# Reading a minibinder's interface with leucyl/phenylalanyl-tRNA--protein transferase

The surface this binder covers runs from an exposed strand edge, across a patch rich in aromatic side chains, to the target's N-terminal loop. It belongs to leucyl/phenylalanyl-tRNA--protein transferase from Bordetella bronchiseptica. The 63-residue minibinder meets it with three helices, a short strand, and a central loop that follows the strand.

Target sequence: MKLPWLAADTPFPPVEQALRDPDGLLAAGADLSPERLAQAYAHGIFPWYAEGEPILWWSPDPRMVLACADFAPSHSLRKRLRALARTEHDPAARLQVRVDTAFARVLHECAAPRHGQPGTWISPAVQQAYRSWHAAGFVHSIETWIDGELAGGLYGVSLGRMFYGESMFARATDASKIALAHLVAFLRRHQVAWIDCQQQTGHLARLGARPVPRARFIEHIAHAVAQPRLPWRSGRLDSAGMLHPLPPANGVMM

Starting binder: MSKEEEEEDSPGYVYSFRSNLRDILKKSADSVIDILEKQYKEDGMSEEELESFRKFLERLKEQ

Here is the predicted structure of the unmutated complex.
Amino acid sequence: MKLPWLAADTPFPPVEQALRDPDGLLAAGADLSPERLAQAYAHGIFPWYAEGEPILWWSPDPRMVLACADFAPSHSLRKRLRALARTEHDPAARLQVRVDTAFARVLHECAAPRHGQPGTWISPAVQQAYRSWHAAGFVHSIETWIDGELAGGLYGVSLGRMFYGESMFARATDASKIALAHLVAFLRRHQVAWIDCQQQTGHLARLGARPVPRARFIEHIAHAVAQPRLPWRSGRLDSAGMLHPLPPANGVMM
Amino acid sequence: MSKEEEEEDSPGYVYSFRSNLRDILKKSADSVIDILEKQYKEDGMSEEELESFRKFLERLKEQ
């Protein structure tokens, strides 16, 4: 068993070399450049490490996956989503889901300390790397806005026809789940089969995520990331998964 | 809505698609330290970063 230490130009080892204890630890070192991140995610590898320590790279087995067709909101959430859909095209609607209008704020909210958990893996260095990668077009935010305030959301990586979930936050009941439901609609509209959830958690399992063997996950993403990129753009995301332009904010020029 | 569902999506809720990093590293610290020590003996690695990471894992075990 080895834990390879990567220089800047050292390729990732095969994911089959990842440790079993801890599950999925593959390599250390390298950097968080857009090029390194793209190489990692395309091969089922993600960075996850403590601030001030070396970068650690992971590929768990099994991999947790939410198949978009299996998305299973609770009865109460389904009822709420139907009600929201009835009024979503009304300019006076209180709740709106947006894409890429507040990425830095979503990232910052996801980096905030949680109850009972000191610190976060989303350090300033990680935030800067993912902001740069967002500017390059590969990281996106799905945001729930209520009464003009950011009430929740999520962000993730998109390569070709694959989406990798990273983190979510909620300031209001259901706000992160509403963003996820709209993301699922967008992904289904564009024939994206899976959302990568990295590791098994109870929260995502209750929404329909399930473990798949890493080898099957790698096989899936090899085809998915080679496909043309999804048509991401900033805007309002509706319940059918369609993106709409936002009107200019009263002609404010910045 | 259930109490569990409401709490998981209440104000201040943050949910990572990953579990708790420090808990995982703490639980596996002995296993990783053993691997690093074997690599040090076999490969002769003495890089400052490897030693720093080993010490981090040792400190994490003490918490």

Nothing here is measured in a lab: every structure and every effect on binding is a computed prediction. Each design is made from the best design so far, initially the starting binder, and its mutations are kept only if it does better.

## The first and third helices

Binder E4 grazes target R206, while binder F56, in the third helix, rests against target A50 and E53. How do E4S and F56N together look for binding? Very poor; predicted binding deteriorates sharply.

Binder S4 has no lasting contact, N56 misses target A50, and salt bridges to target E53 and K2 disappear. Losing the large ring is a plausible cause, though this pair cannot separate the two mutations.

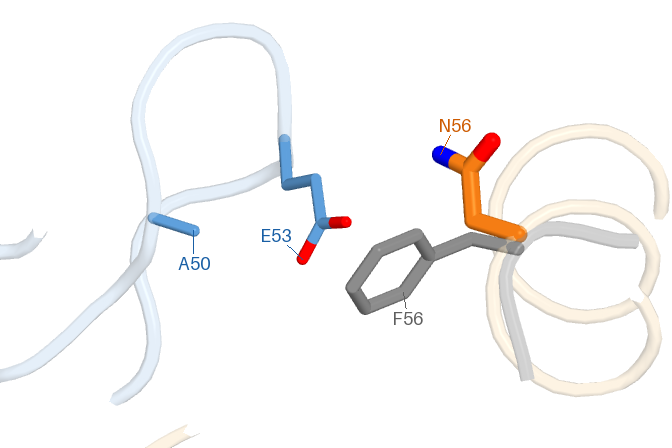
Binder F56N beside target A50 and E53, with the old side chain gray, the new one orange and target residues blue. Here and below, any dashes link polar atoms that lie close in one sampled model; the text goes by what most predictions agree on, which may be fewer bonds.

Like E4 at target R206, binder E47 only brushes its neighbour, target W5. With E4D and E47I, would the binder hold on more firmly? No, it is predicted to hold about as firmly as before.

Binder D4 still skims target R206, and I47 has no stable partner. Both positions seem peripheral enough to absorb these changes.

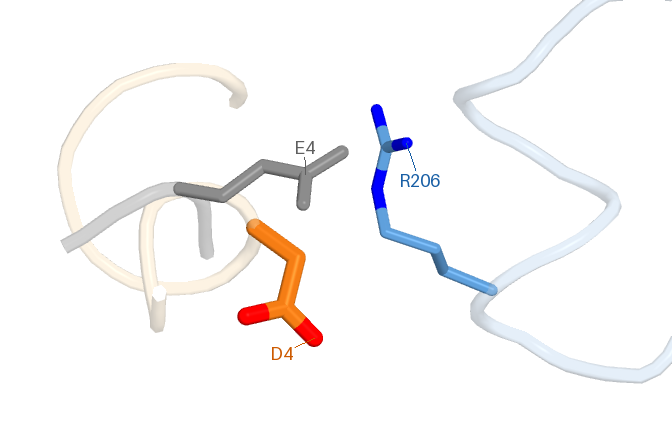
Binder E4D near target R206, with the old binder overlaid on the new pose.

Binder D9, in the first helix, hydrogen-bonds to target S176 and the backbone of D174 and A175, but sits close to D174's negative charge. What is the verdict on D9K: tighter, looser or the same? The same, by prediction.

The lysine makes no settled contact, and binder P11 leaves target R171. Relief from charge repulsion may offset the lost bonds, or those bonds may simply contribute little.

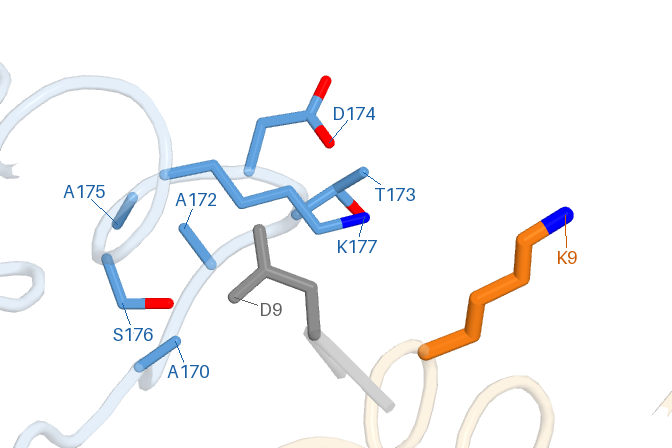
Binder D9K with target A170 and the stretch from A172 to K177.

## The central loop and the helices beyond it

Binder F17, in the central loop, nestles against target G165 through M168, C197 and L204. Binder S28, in the second helix, hydrogen-bonds to target D21 and touches P22. Is the F17L and S28R variant a stronger binder than the best design so far? No, it is predicted to be much weaker.

Binder L17 keeps the backbone bond to target E166 but no longer reaches S167, M168 or C197. Binder R28 forms a salt bridge with target D21, while binder I24 loses target W58. An underfilled pocket, a bulky arginine or both could be responsible.

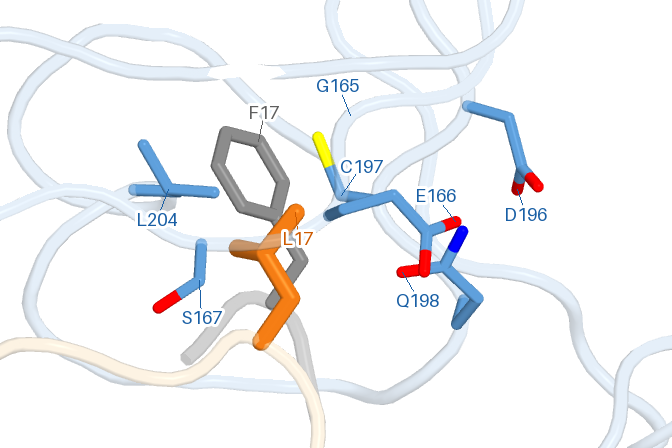
Binder F17L among target G165 to S167, D196 to Q198, and L204.

Binder R18 forms a salt bridge with target E166, hydrogen-bonds to Y41, and lies against F46, W48, W121 and Q198. How does R18W look? Poor; modelled binding deteriorates.

Tryptophan retains target F46, W48 and Q198 but gives up the salt bridge, the hydrogen bond and W121. Arginine probably suits this site because its flat, positive tip can lie against aromatic rings while also pairing with an acid.

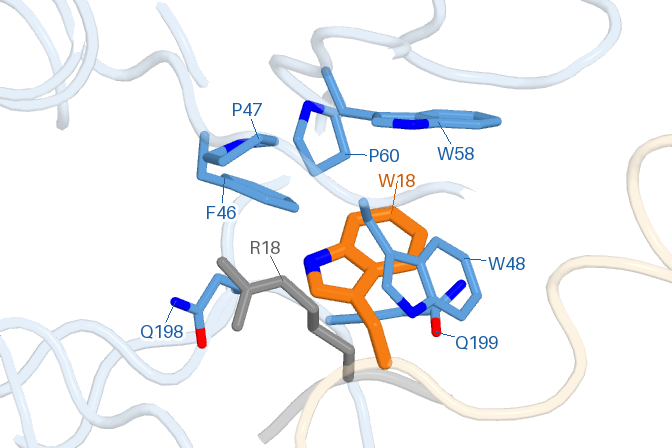
Binder R18W with target F46, P47, W48, W58, P60, Q198 and Q199.

Binder L21, in the second helix, sits against target W48, Y49 and A50. Would L21M give a firmer hold? No, the computed hold is about as firm as before.

Methionine touches the same residues, suggesting that a flexible hydrophobic chain can stand in for leucine. Binder R18's contact with target Q198 and a hydrogen bond from binder S19 to target Q199 vanish at little apparent cost.

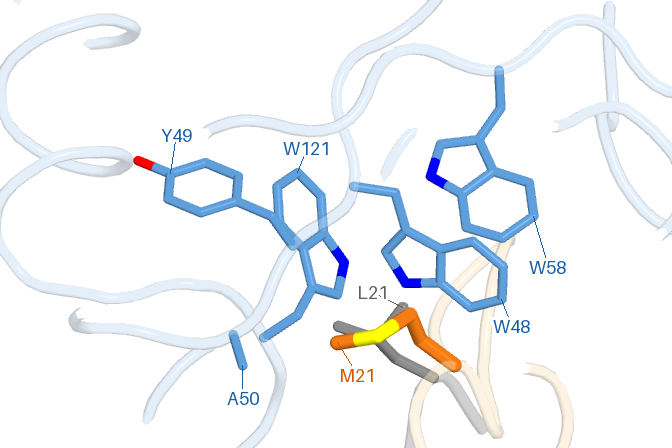
Binder L21M with target W48, Y49, A50, W58 and W121.

Binder N20, in the central loop, makes only glancing contact with target W48 and Q117. Does N20T make binding tighter, looser or the same? Looser, in the prediction.

Threonine still grazes target W48. Elsewhere, binder D43 loses its salt bridge to target K2, and binder E5 gains contact with target R206. These contacts do not clearly explain the result; perhaps branched threonine fits the loop's backbone shape less well.

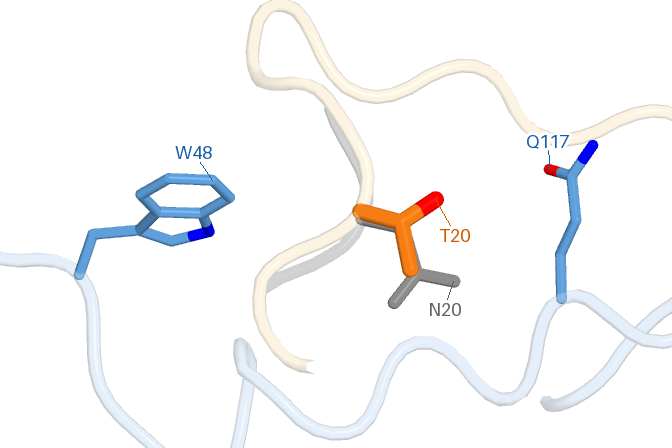
Binder N20T near target W48 and Q117.

Return to binder F56 and its ring against target A50 and E53. Is the F56L variant stronger than the best design so far? No, it is predicted to be weaker.

Leucine keeps target E53 but loses A50, as asparagine does. Since this mutation comes alone, it suggests that hydrophobicity is insufficient here and that the ring's reach or flatness matters.

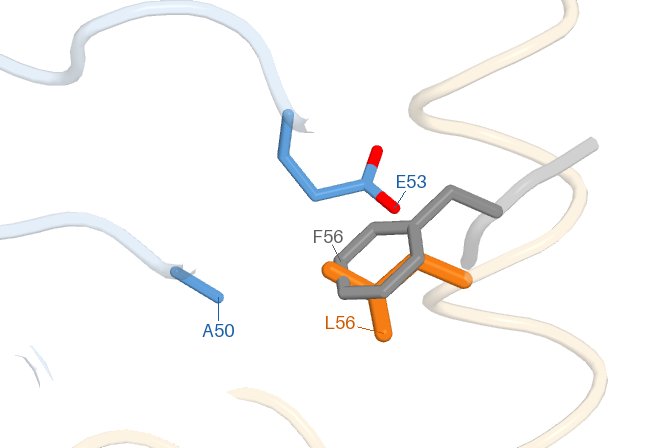
Binder F56L beside target A50 and E53.

Along the second helix, binder S28 hydrogen-bonds to target D21, and binder I35 leans on target M1, K2 and L19. How do S28M and I35V look together? Very poor; predicted binding falls steeply.

The binder cannot be placed reliably, so its new contacts are unknown. Methionine lacks serine's hydroxyl, and valine is shorter than isoleucine. Either change could matter.

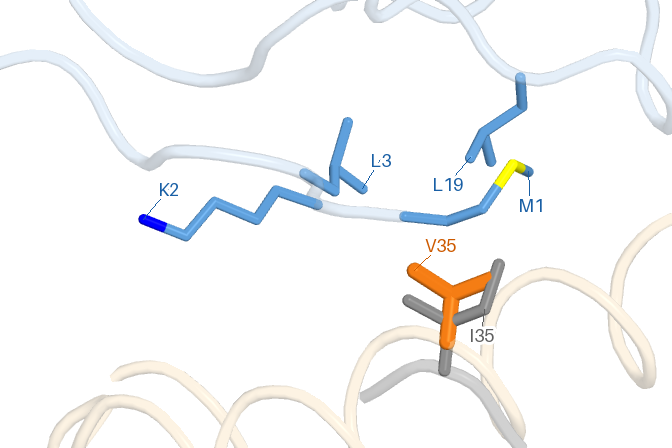
Binder I35V with target M1, K2, L3 and L19.

Binder S16 hydrogen-bonds to target W121, and binder R18 links the target's aromatic patch to its E166. With S16R and R18G, would the binder hold more firmly? No, it is expected to hold far less firmly.

Neither new residue keeps a stable contact. An arginine two places earlier apparently cannot replace the original. The loss agrees with R18W, although the missing serine bond and glycine's flexibility may also contribute.

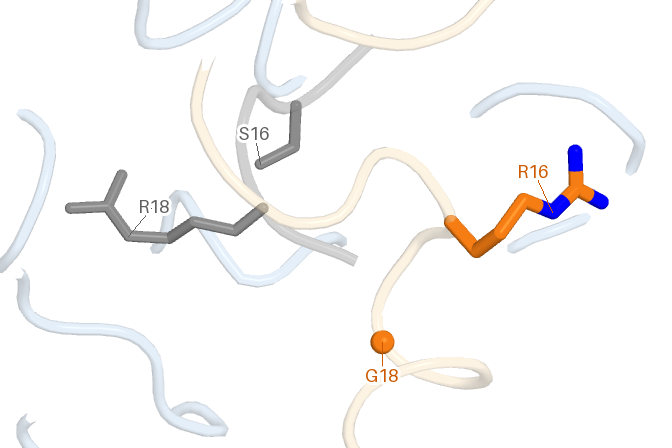
Binder S16R and R18G, with the old binder overlaid on the new pose.

Binder S31 hydrogen-bonds to the backbone of target D21, while binder G44, in the loop after the second helix, has no regular partner. What is the verdict on S31N with G44E: tighter, looser or the same? Tighter, as modelled, and both mutations carry forward into the new best design so far.

Binder N31 preserves the hydrogen bond and adds packing against target D21. Binder E44 takes over the salt bridge to target K2 from binder D43, and binder L21 gains target W58. Closer packing or a better-placed charge could explain the gain, but neither mutation is tested alone.

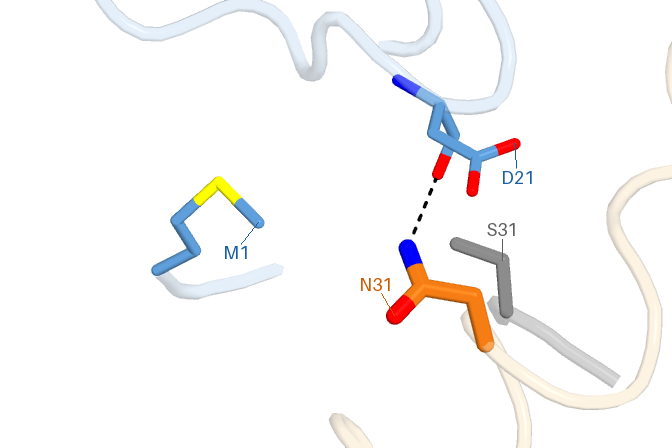
Binder S31N beside target M1 and D21.

## The strand and the residues leading into it

Binder S10, in the loop before the strand, only skims target A170. Is the S10R variant stronger than the best design so far? No, the two are predicted to be equivalent.

Arginine also just skims target A170. Its added length and charge seem to find no partner.

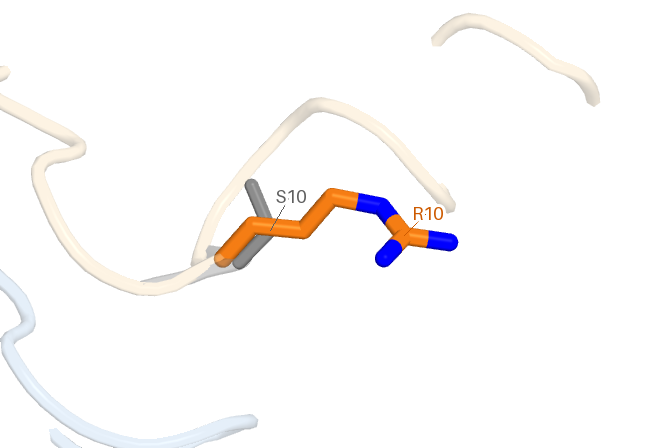
Binder S10R, with no target residue near enough to be drawn.

Binder Y15 hydrogen-bonds through its backbone to target S167 and M168. It also lies against target M168, T201, H203 and L204, with a hydrogen bond to T201. How does Y15M look? Unremarkable, with predicted binding essentially unchanged.

Methionine loses target T201 and H203 but keeps the backbone bonds and the packing against M168 and L204. Strand pairing and hydrophobic cover probably supply most of this position's value.

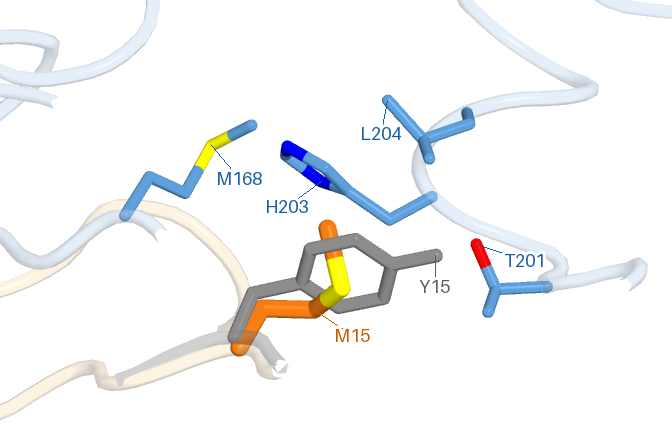
Binder Y15M with target M168, T201, H203 and L204.

Binder E8, in the first helix, hydrogen-bonds to target H203 and forms a salt bridge with R206. Would E8R make the binder hold more firmly? No, the modelled hold is about the same.

Arginine gives up both partners and lightly touches target T173, D174 and K177. As with D9K, a charge reversal is tolerated, suggesting that this helix's polar contacts are individually dispensable.

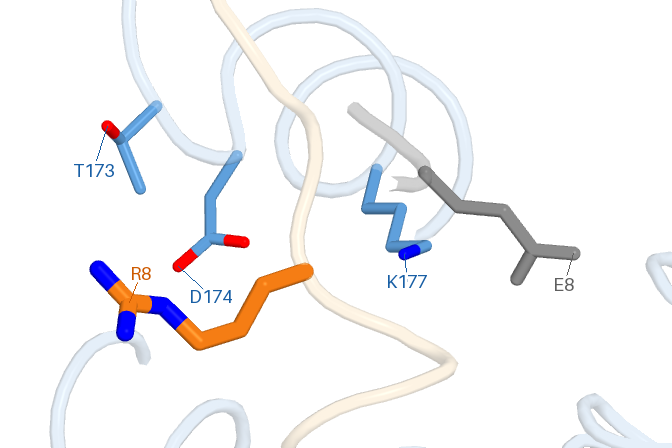
Binder E8R near target T173, D174 and K177, with the old binder overlaid on the new pose.

Consider binder S10 again, with its faint contact to target A170. Is binding tighter, looser or the same with S10A? The same, by computation.

Alanine brushes that residue too. With serine, arginine and alanine faring alike, this side chain seems to matter little.

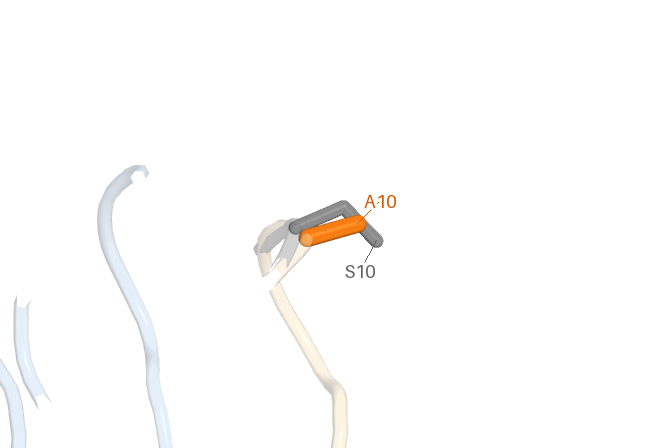
Binder S10A, with no target residue close enough to appear.

## The packing faces of the second and third helices

In the best design so far, binder L21 contacts target W48, W58 and Q199. Is the L21M variant stronger in this setting? No, its predicted binding is equivalent.

Methionine again keeps all of leucine's partners. The target's tryptophans appear to accept either hydrophobic shape, and leucine stays.

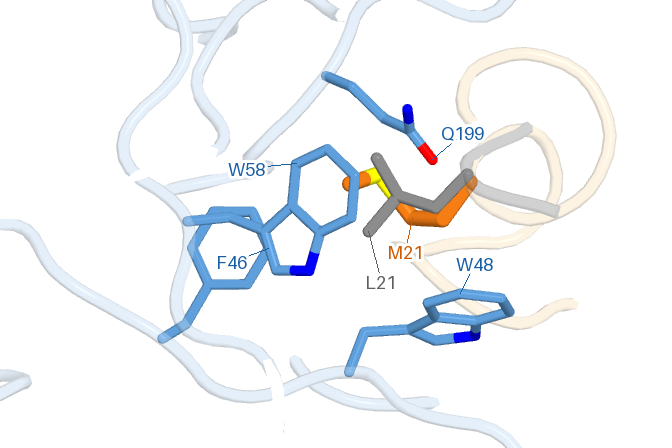
Binder L21M among target F46, W48, W58 and Q199.

Binder E5 lightly touches target R206, and binder L25 presses against target W58. How do E5K and L25V look for binding? Very poor; computed binding deteriorates greatly.

Binder K5 has no lasting contact, V25 still meets target W58, and binder F53 loses target P54. These modest changes do not explain so large a drop. Valine may pack less snugly or weaken the helix, and lysine may be repelled by target R206.

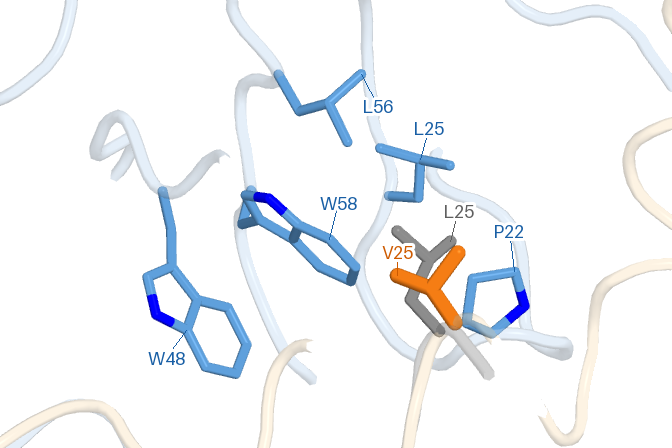
Binder L25V with the target's P22, L25, W48, L56 and W58.

Binder F56 still rests against target A50 and E53. With F56Y, would the binder hold on more firmly? Yes, it is predicted to hold more firmly, and the mutation is kept.

Tyrosine retains both partners, while binder F53 trades target P54 for L3. Only the aromatic residues tried at position 56 reach target A50, which fits a preference for a ring. The hydroxyl shows no new hydrogen bond to the target, so the advantage over phenylalanine remains unexplained.

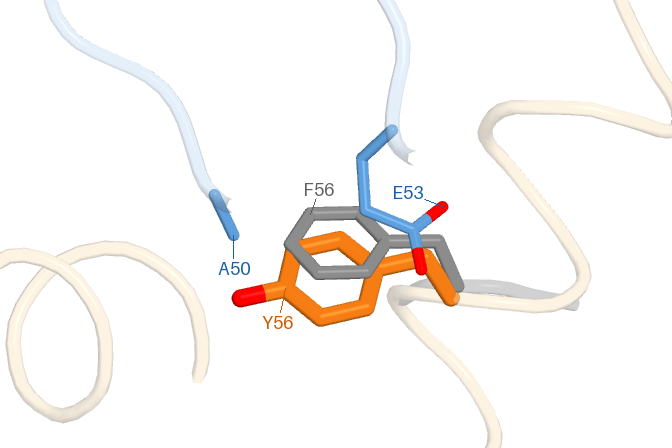
Binder F56Y beside target A50 and E53.

## The whole interface

The best design overall carries S31N, G44E and F56Y. Its predicted binding is far better than the starting binder's, and its interface is modelled with confidence.

Final binder: MSKEEEEEDSPGYVYSFRSNLRDILKKSADNVIDILEKQYKEDEMSEEELESFRKYLERLKEQ

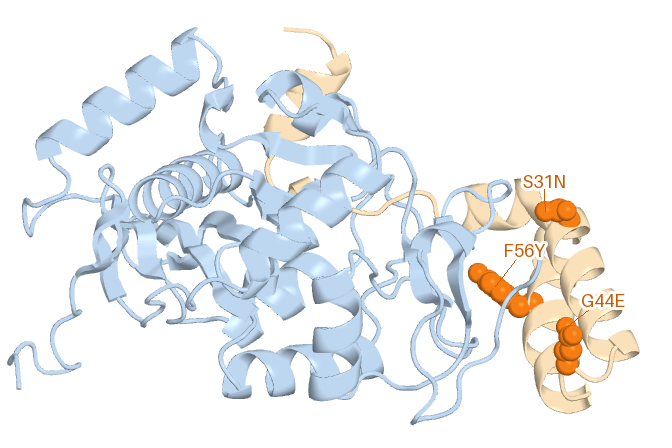
The final complex, with the target pale blue, the binder pale orange and the side chains changed by S31N, G44E and F56Y as orange spheres.

The predictions favor a binder strand that pairs with the target backbone at M168 and A170, with tyrosine or methionine at binder position 15. They favor following it with F17 in the pocket near target C197, and R18 between the target's aromatic rings and E166. Asparagine is preferred to threonine at binder position 20.

On the helices, they favor leucine or methionine at binder position 21 against the target's tryptophans, and an aromatic ring at 56, with tyrosine the best tried. Binder N31 against target D21 and binder E44 opposite target K2 are favored as a pair. Binder positions 8, 9 and 10 tolerate the changes tried without benefiting.

The predictions argue against replacing binder R18 or removing the ring at 56. They also caution against shrinking binder F17, L25 or I35, or enlarging S28, though each of these warnings rests on designs with two mutations at once.